Researcher: The target is a HigA family addiction module antitoxin from Alphaproteobacteria, possibly one domain of it: MNLPKTEIARRLGISRQTLYDLIEERQPVTPAMALRLGRLFGNAPEFWANLQRDLDLRTLEVRMASELAAIESIAA

The starting binder is an antibody Fv: VH: EVQLVESGPSLVKPSQTLSLTCSVTGDSSTIKYLNWIRKFPGNKLEFMGYIDHLGGTDYKPSLKSRISITRDTSKNQYFLQLNSVTAEDTATYYCARSDIKTLSMLGAFLYWGQGTSVTVSS VL: DIQMTQTTSSLSASLGDGITISCRASQDIYKFLNWYQQKPDGTVKLLIYYASRLFSGVPSRFSGSGSGTDYSLTISNLEQEDIATYFCQQSDGESLTFGGGTKLEIK

Co-folded model of the target and the binder:
Amino acid sequence: MNLPKTEIARRLGISRQTLYDLIEERQPVTPAMALRLGRLFGNAPEFWANLQRDLDLRTLEVRMASELAAIESIAA
Amino acid sequence: EVQLVESGPSLVKPSQTLSLTCSVTGDSSTIKYLNWIRKFPGNKLEFMGYIDHLGGTDYKPSLKSRISITRDTSKNQYFLQLNSVTAEDTATYYCARSDIKTLSMLGAFLYWGQGTSVTVSS
Amino acid sequence: DIQMTQTTSSLSASLGDGITISCRASQDIYKFLNWYQQKPDGTVKLLIYYASRLFSGVPSRFSGSGSGTDYSLTISNLEQEDIATYFCQQSDGESLTFGGGTKLEIK
């Protein structure tokens, strides 16, 4: 079934704008939203939470590059 | 890698039922939709319908009275039946898979079969 | 149904050029616009989803843009392998619909 975006938002209990903010990555997928998405799509909530975690790490690696380079590795 | 292969007869007589099979390999997603799409002479593409990972189906309204999409999950095969065909059903038929890996992929056709040409003629 | 219009049915360009293919929807589709390449041998591949997001394995010389009703696909540094027909497709409505296609030829 191809659900219209208004129906997806309705089933998730959020506004259409909130759904677009999630898709645009302007709003994070919280653990609560991951549970809702897992229920809606019939998959593990961890799938959605892990997508958000991976996004956060990639984003922060870029933003924190100088800070991370200043940390002396114990493996060195 | 996901691979899809369509199979079935290349010639069907008017008023008969067109029956096609889509065989899928390399399945790695938990949320997946199997779609049927056809391309008419003149390059017009038409979405026909799908079956989702829970077995639910949805069909283009103009086809709803004549179309059936089913699956055999044990064999990873999907089936299209189109009843009462006419020459207007002559087309190349594709199966295509939608995987929901992110919300922005909703309704996109990520992997396509090579297509199978079907002629409806007496 | 949401109608998708590709007003240019064919384009001719030289290797190394850049081209832009346009697609217009009959109503706002909120960036749920996908682009496909169909090669002469019949194979079809997804290029761009959600208006501007590059699908895995697609060369970066492909890019998409647009919002509302107006969308475009841009191909830079044209290569011989880019000879194909390009289709837009909307996924916002209940019905999934395609544009009429734009055939790209290399002269």

Where do they meet?

Modeller: The site includes the target's N-terminal Met1 and Asn2, the hydrophobic Ile23 and Phe41, and the charged or polar Lys5, Arg16, Tyr20 and Glu24. Binder residues take H: or L: for the heavy or light chain, numbered sequentially along each, while target residues have no prefix. All structures and effects on binding here are computed rather than measured.

Researcher: Call the running best design the template. After L:F32H, how well does it bind?

Modeller: Less well than before, the prediction says, so the template stays. L:Phe32 in CDR-L1 lies against Lys5, Tyr20 and Ile23. A smaller, more polar ring may cover that surface less well, but the variant has no reliable pose to confirm this.

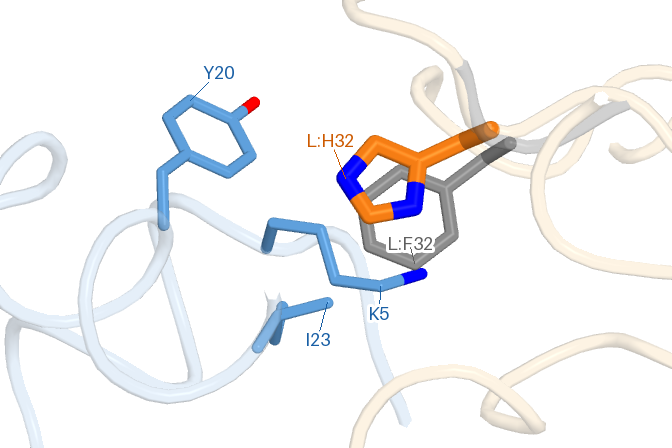
L:F32H is shown with the old side chain gray, the new one orange, and target Lys5, Tyr20 and Ile23 blue. Dashes in these pictures mark polar contacts in a single prediction; only those that persist from model to model count as bonds in the text.

Researcher: What does H:Y50S do to affinity?

Modeller: Predicted affinity increases, and the mutation enters the template. H:Tyr50 in CDR-H2 rests on Met1 and Asn2 and hydrogen-bonds to their backbone. Serine instead hydrogen-bonds to Asn2, while H:Tyr33 gains a bond to the Met1 backbone. Removing the bulky ring may let the target's N-terminus settle more comfortably.

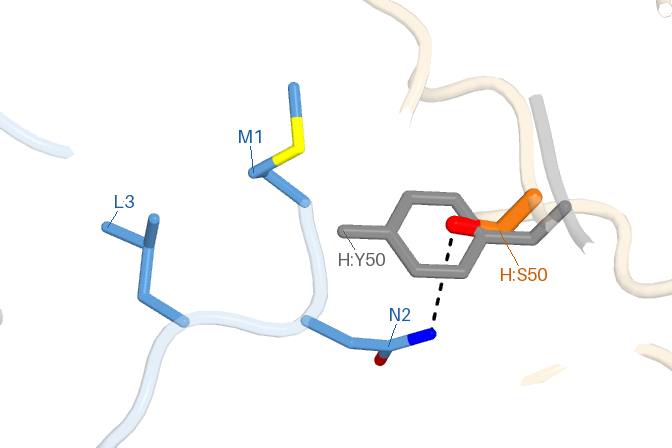
H:Y50S is shown with target Met1, Asn2 and Leu3.

Researcher: Is the L:L96V variant affinity-enhancing, affinity-reducing or neutral?

Modeller: Neutral, as modelled, so leucine stays. Both side chains at this CDR-L3 position sit against Asn2, which suggests that leucine's extra carbon adds little.

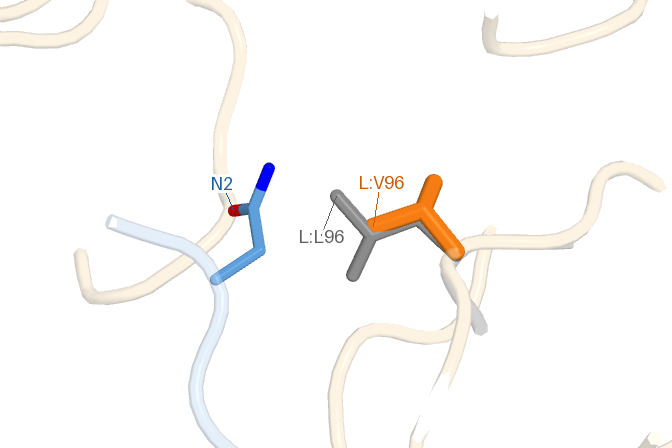
L:L96V is shown beside target Asn2.

Researcher: How does H:S104K alter recognition of the target?

Modeller: Recognition is predicted to improve, and the lysine is carried forward. H:Ser104 in CDR-H3 only grazes Ile23. Lysine hydrogen-bonds to that residue's backbone and forms a salt bridge with Glu25, so its length and positive charge probably both help. Elsewhere, H:His53 gains a bond to the Gly42 backbone, while H:Leu103 leaves Leu37 and L:Arg53 loses its bond to the Ile23 backbone.

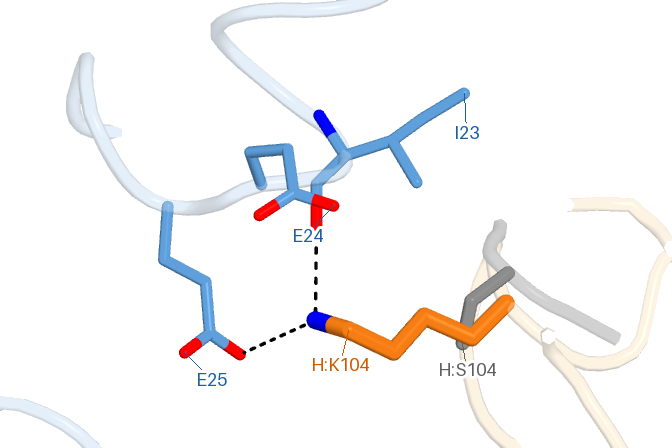
H:S104K is shown with target Ile23, Glu24 and Glu25.

Researcher: Suppose someone swaps in H:T30D + H:D58Y. Is that an upgrade?

Modeller: No, the prediction is more of a wash, and neither is kept. In CDR-H1, H:Thr30 brushes Phe47, whereas aspartate finds no lasting partner. In CDR-H2, H:Asp58 contacts Met1 and bonds to the Asn2 backbone, whereas tyrosine only skims Asn2. H:Tyr33 gains contact with Asn2, but the bonds from H:His53 to Gly42 and from L:Asp92 to the Lys5 backbone disappear. The contacts don't explain why these losses cost so little.

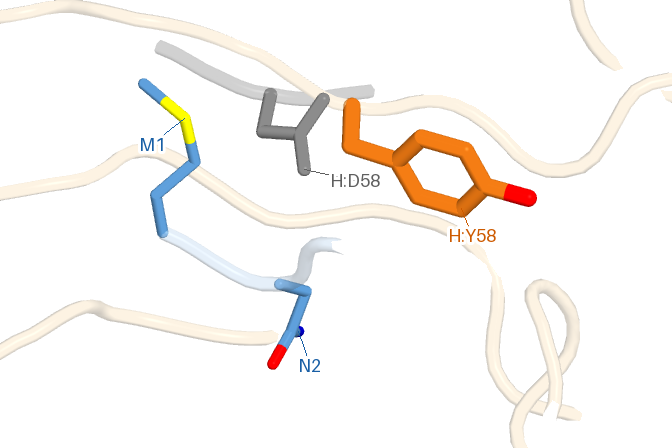
H:D58Y is shown with target Met1 and Asn2.

Researcher: How well does the binder bind after L:Y30R?

Modeller: It is expected to bind less well, so tyrosine stays. L:Tyr30 in CDR-L1 leans on Arg16 and Tyr20. Arginine keeps the Tyr20 contact and pairs with Glu24, but L:Lys31 loses its own salt bridge there, and the new positive charge sits near Arg26. A salt bridge thus seems merely to change hands, at the price of repulsion. H:Ile31 also loses contact with Trp48, and L:Asp92 its backbone bond to Lys5.

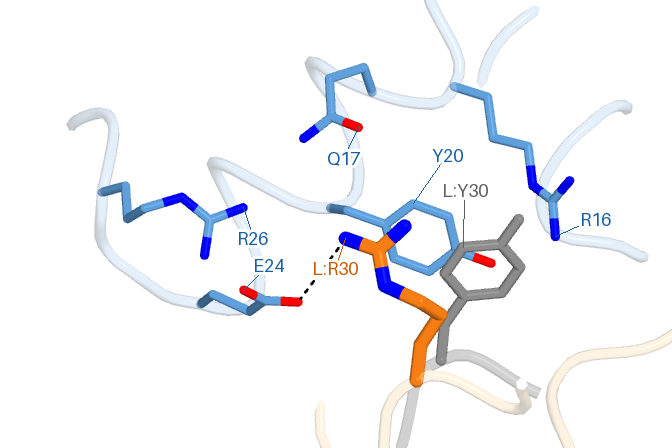
L:Y30R is shown with target Arg16, Tyr20, Glu24 and Arg26.

Researcher: Evaluate the effect of H:Y33N + L:S91Q on affinity.

Modeller: Computed affinity decreases, and both are dropped. In CDR-H1, H:Tyr33 lightly touches Asn2 and Phe41, and asparagine is similarly tenuous at Met1 and Asn2. In CDR-L3, glutamine retains the backbone hydrogen bond of L:Ser91 to Lys5 and adds a side-chain bond. However, H:His53 loses its bond to Gly42, and L:Asp92 its backbone bond to Lys5. Neither mutation can be blamed separately.

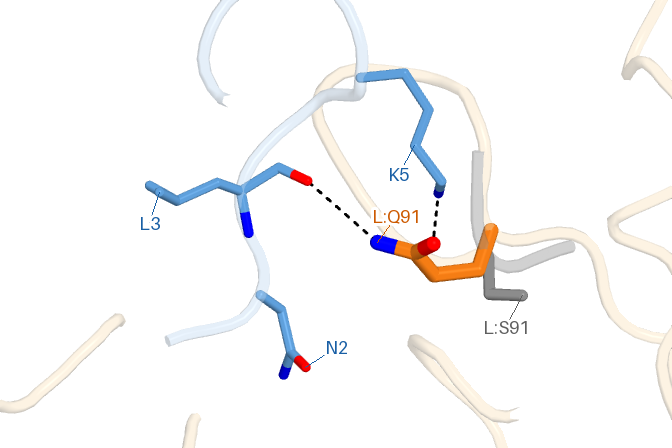
L:S91Q is shown with target Asn2, Leu3 and Lys5.

Researcher: How would you classify H:L106F + L:S91R?

Modeller: Strongly affinity-reducing in the prediction, so the template stands. H:Leu106 in CDR-H3 nestles against Lys5 and Phe41, and L:Ser91 bonds to the same lysine. The variant cannot be placed with confidence. Crowding by phenylalanine and repulsion between arginine and Lys5 are both plausible, but their effects can't be separated.

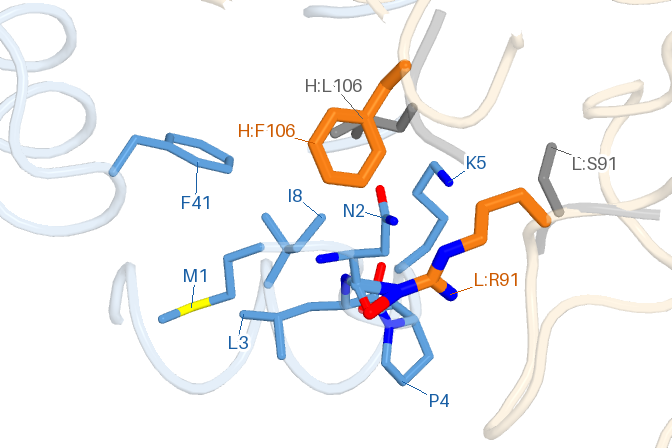
H:L106F + L:S91R is shown with target residues including Asn2, Lys5, Ile8 and Phe41.

Researcher: What happens to recognition with H:Y59W + H:L103S?

Modeller: Modelled recognition worsens sharply, and neither is retained. H:Tyr59 in CDR-H2 has no persistent target contact, while H:Leu103 in CDR-H3 sits against Ile23, Phe41 and Trp48. No dependable pose emerges for the variant. Serine would cover that hydrophobic patch poorly, though the new tryptophan may also contribute.

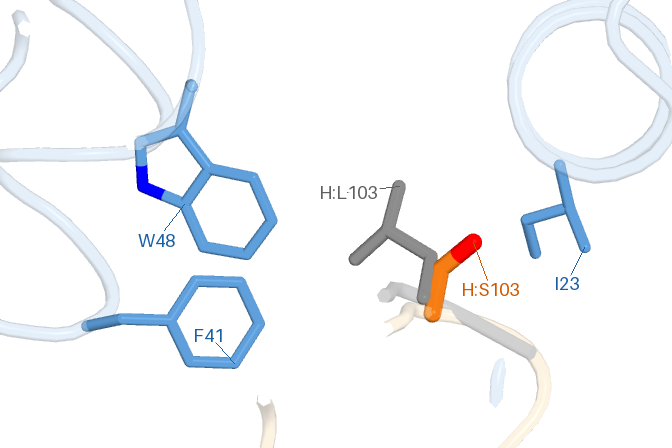
H:L103S is shown with target Ile23, Phe41 and Trp48.

Researcher: Would H:I100Y + L:D92M be an upgrade for binding?

Modeller: No, a large predicted downgrade, and the pair is discarded. H:Ile100 in CDR-H3 contacts Phe41. L:Asp92 in CDR-L3 bonds backbone to backbone with Lys5, forms a salt bridge with Arg16 and hydrogen-bonds to Tyr20. The variant's placement is uncertain. Methionine cannot replace the carboxylate's interactions, and tyrosine may be too large beside Phe41, so either could be responsible.

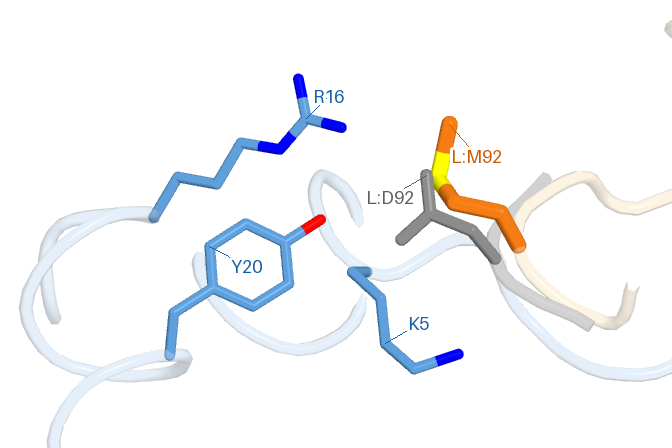
L:D92M is shown with target Lys5, Arg16 and Tyr20, with the variant laid onto the template's pose.

Researcher: After H:L103T + H:G107F, how well does it bind?

Modeller: Far less well, by prediction, so the template is unchanged. Both positions lie in CDR-H3, and the variant has no trustworthy pose. Threonine is shorter and more polar than the leucine that reaches Ile23, Phe41 and Trp48. H:Gly107 just brushes Asn2 and may leave no room for a ring. The pairing leaves the cause open.

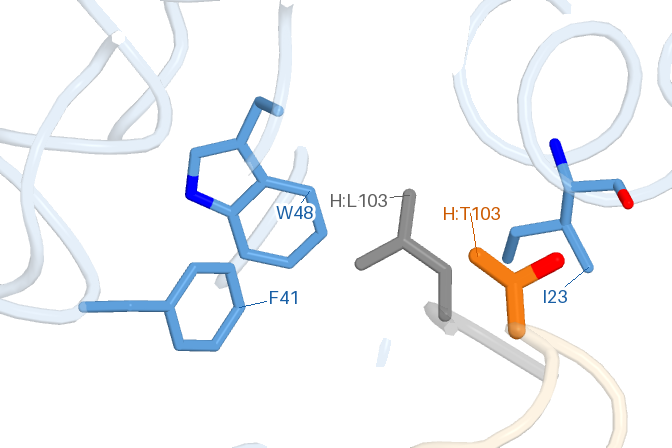
H:L103T is shown with target Ile23, Phe41 and Trp48.

Researcher: What is the effect of H:L103R alone on affinity?

Modeller: Predicted affinity falls steeply, and leucine stays. Here the loss belongs to this position alone. Arginine's contacts are unresolved, but a charged group should be poorly suited to Ile23, Phe41 and Trp48. A need for hydrophobic bulk would also fit the serine and threonine variants.

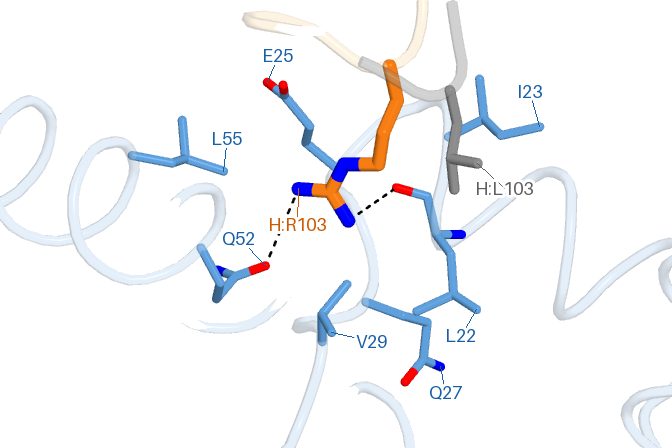
H:L103R is shown with target residues including Leu22, Ile23, Glu25 and Gln52.

Researcher: Which class does L:D92Y fall into?

Modeller: It is computed to be strongly affinity-reducing and is not kept. The template's links from L:Asp92 to Lys5, Arg16 and Tyr20 give way to an uncertain pose. Tyrosine removes the negative charge facing Arg16 and adds bulk, and either might hurt.

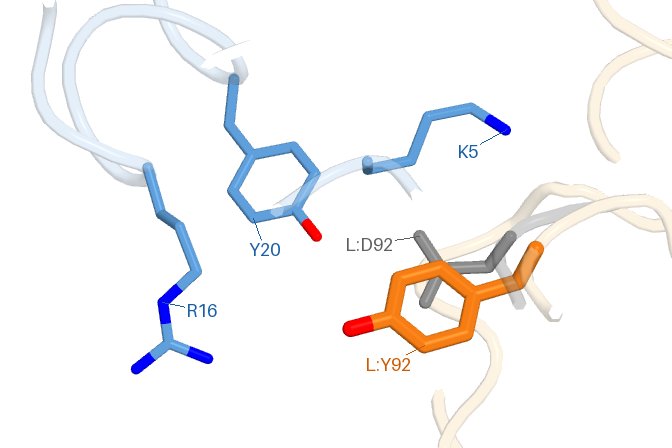
L:D92Y is shown with target Lys5, Arg16 and Tyr20.

Researcher: How does L:D92V alter recognition?

Modeller: Predicted recognition becomes much worse, again without a reliable pose, so aspartate remains. Valine is close to aspartate in size but can neither pair with Arg16 nor hydrogen-bond to Tyr20 through its side chain. Together with the tyrosine and methionine variants, this points to the missing carboxylate more than to crowding.

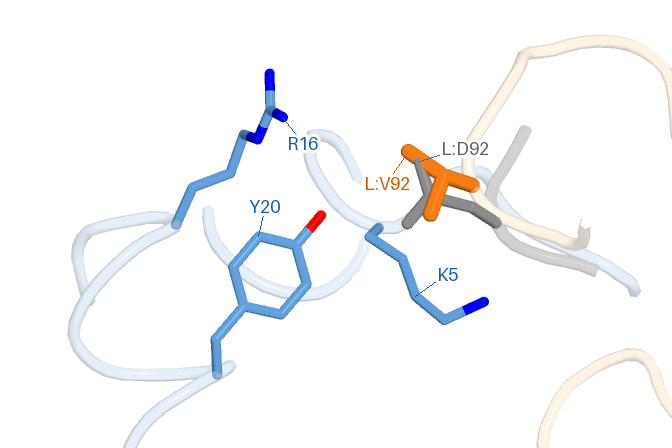
L:D92V is shown with target Lys5, Arg16 and Tyr20.

Researcher: Suppose L:Y30F goes in. Is that an upgrade?

Modeller: No, it is modelled as a wash, and the template keeps tyrosine. Phenylalanine lies against Arg16 and Tyr20 just as tyrosine does, although H:Asp58 loses its packing against Met1. Given the arginine result, the ring seems to matter more than its hydroxyl.

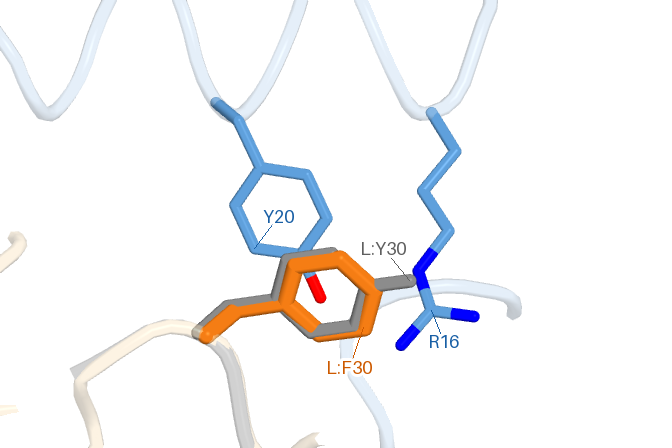
L:Y30F is shown with target Arg16 and Tyr20.

Researcher: How well does it bind with H:S50F?

Modeller: The prediction is weaker binding, so serine stays. H:Ser50 has no stable target contact in the current template, while phenylalanine presses against Asn2. Yet H:His53 loses its bond to Gly42, and L:Asp92 its backbone bond to Lys5. Both aromatic residues tried here fare worse than serine, suggesting that its advantage is mainly its small size.

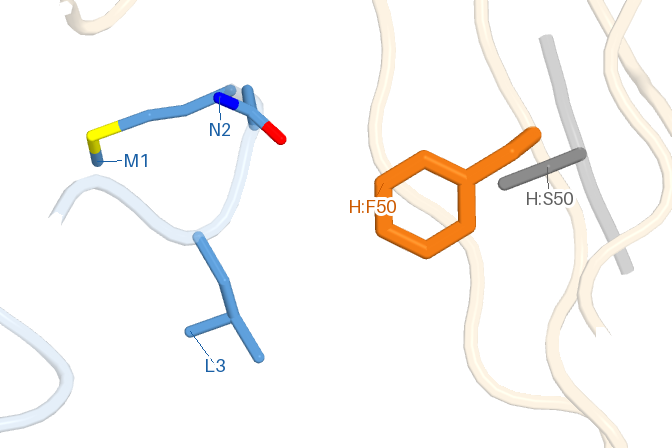
H:S50F is shown with target Met1, Asn2 and Leu3.

Researcher: Evaluate the effect of H:G56N + L:F32H on affinity.

Modeller: Predicted affinity increases, and both join the template. H:Gly56 in CDR-H2 makes no consistent contact, whereas asparagine rests against Met1. L:His32 keeps phenylalanine's contacts with Lys5 and Ile23 but not Tyr20. Since L:F32H alone fares worse in the starting design, the added Met1 contact is a tempting explanation. However, the template has changed since then and no variant isolates H:G56N, so the credit belongs to the pair.

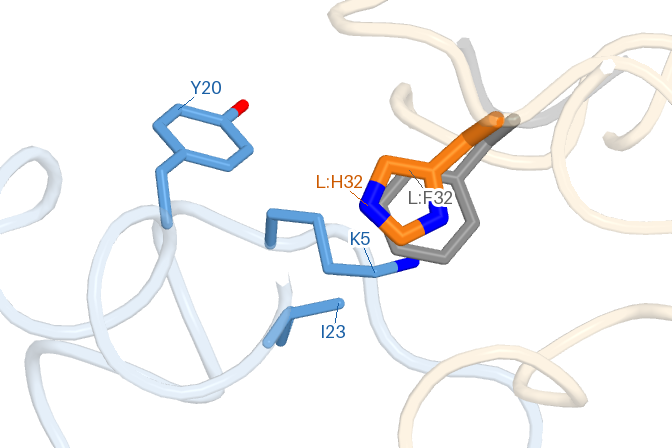
L:F32H is shown with target Lys5, Tyr20 and Ile23.

Researcher: Which design is best overall?

Modeller: The one carrying H:Y50S + H:G56N + H:S104K + L:F32H, which has a confidently modelled interface and is predicted to bind far better than the start: VH: EVQLVESGPSLVKPSQTLSLTCSVTGDSSTIKYLNWIRKFPGNKLEFMGSIDHLGNTDYKPSLKSRISITRDTSKNQYFLQLNSVTAEDTATYYCARSDIKTLKMLGAFLYWGQGTSVTVSS VL: DIQMTQTTSSLSASLGDGITISCRASQDIYKHLNWYQQKPDGTVKLLIYYASRLFSGVPSRFSGSGSGTDYSLTISNLEQEDIATYFCQQSDGESLTFGGGTKLEIK

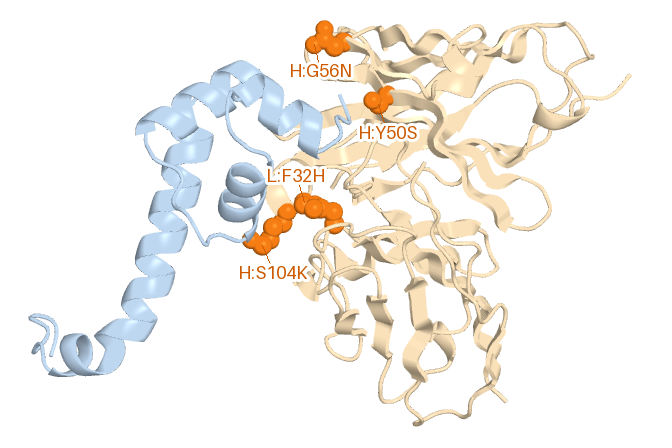
The whole final complex is shown with the target pale blue, the binder pale orange, and side chains that differ from the start as orange spheres.

Researcher: What does this target want from a binder?

Modeller: The predictions favor a hydrophobic centre, with H:Leu103 against Ile23, Phe41 and Trp48, and H:Leu106 against Lys5 and Phe41. They also favor aspartate at L:92, bonded to Tyr20 and the Lys5 backbone, although its Arg16 salt bridge is absent from the final model. The acidic edge suits lysines, with H:Lys104 reaching Glu25 and L:Lys31 reaching Glu24, while L:30 suits an aromatic ring against Tyr20. At the target's N-terminus, they favor a small residue at H:50, and H:Asn56 beside Met1 is supported in combination with L:His32.

They argue against charged and probably small polar residues at H:103, removing the carboxylate at L:92, aromatic bulk at H:50, and arginine at L:30. Enlarging L:Ser91 also looks risky, though that evidence comes only from paired mutations.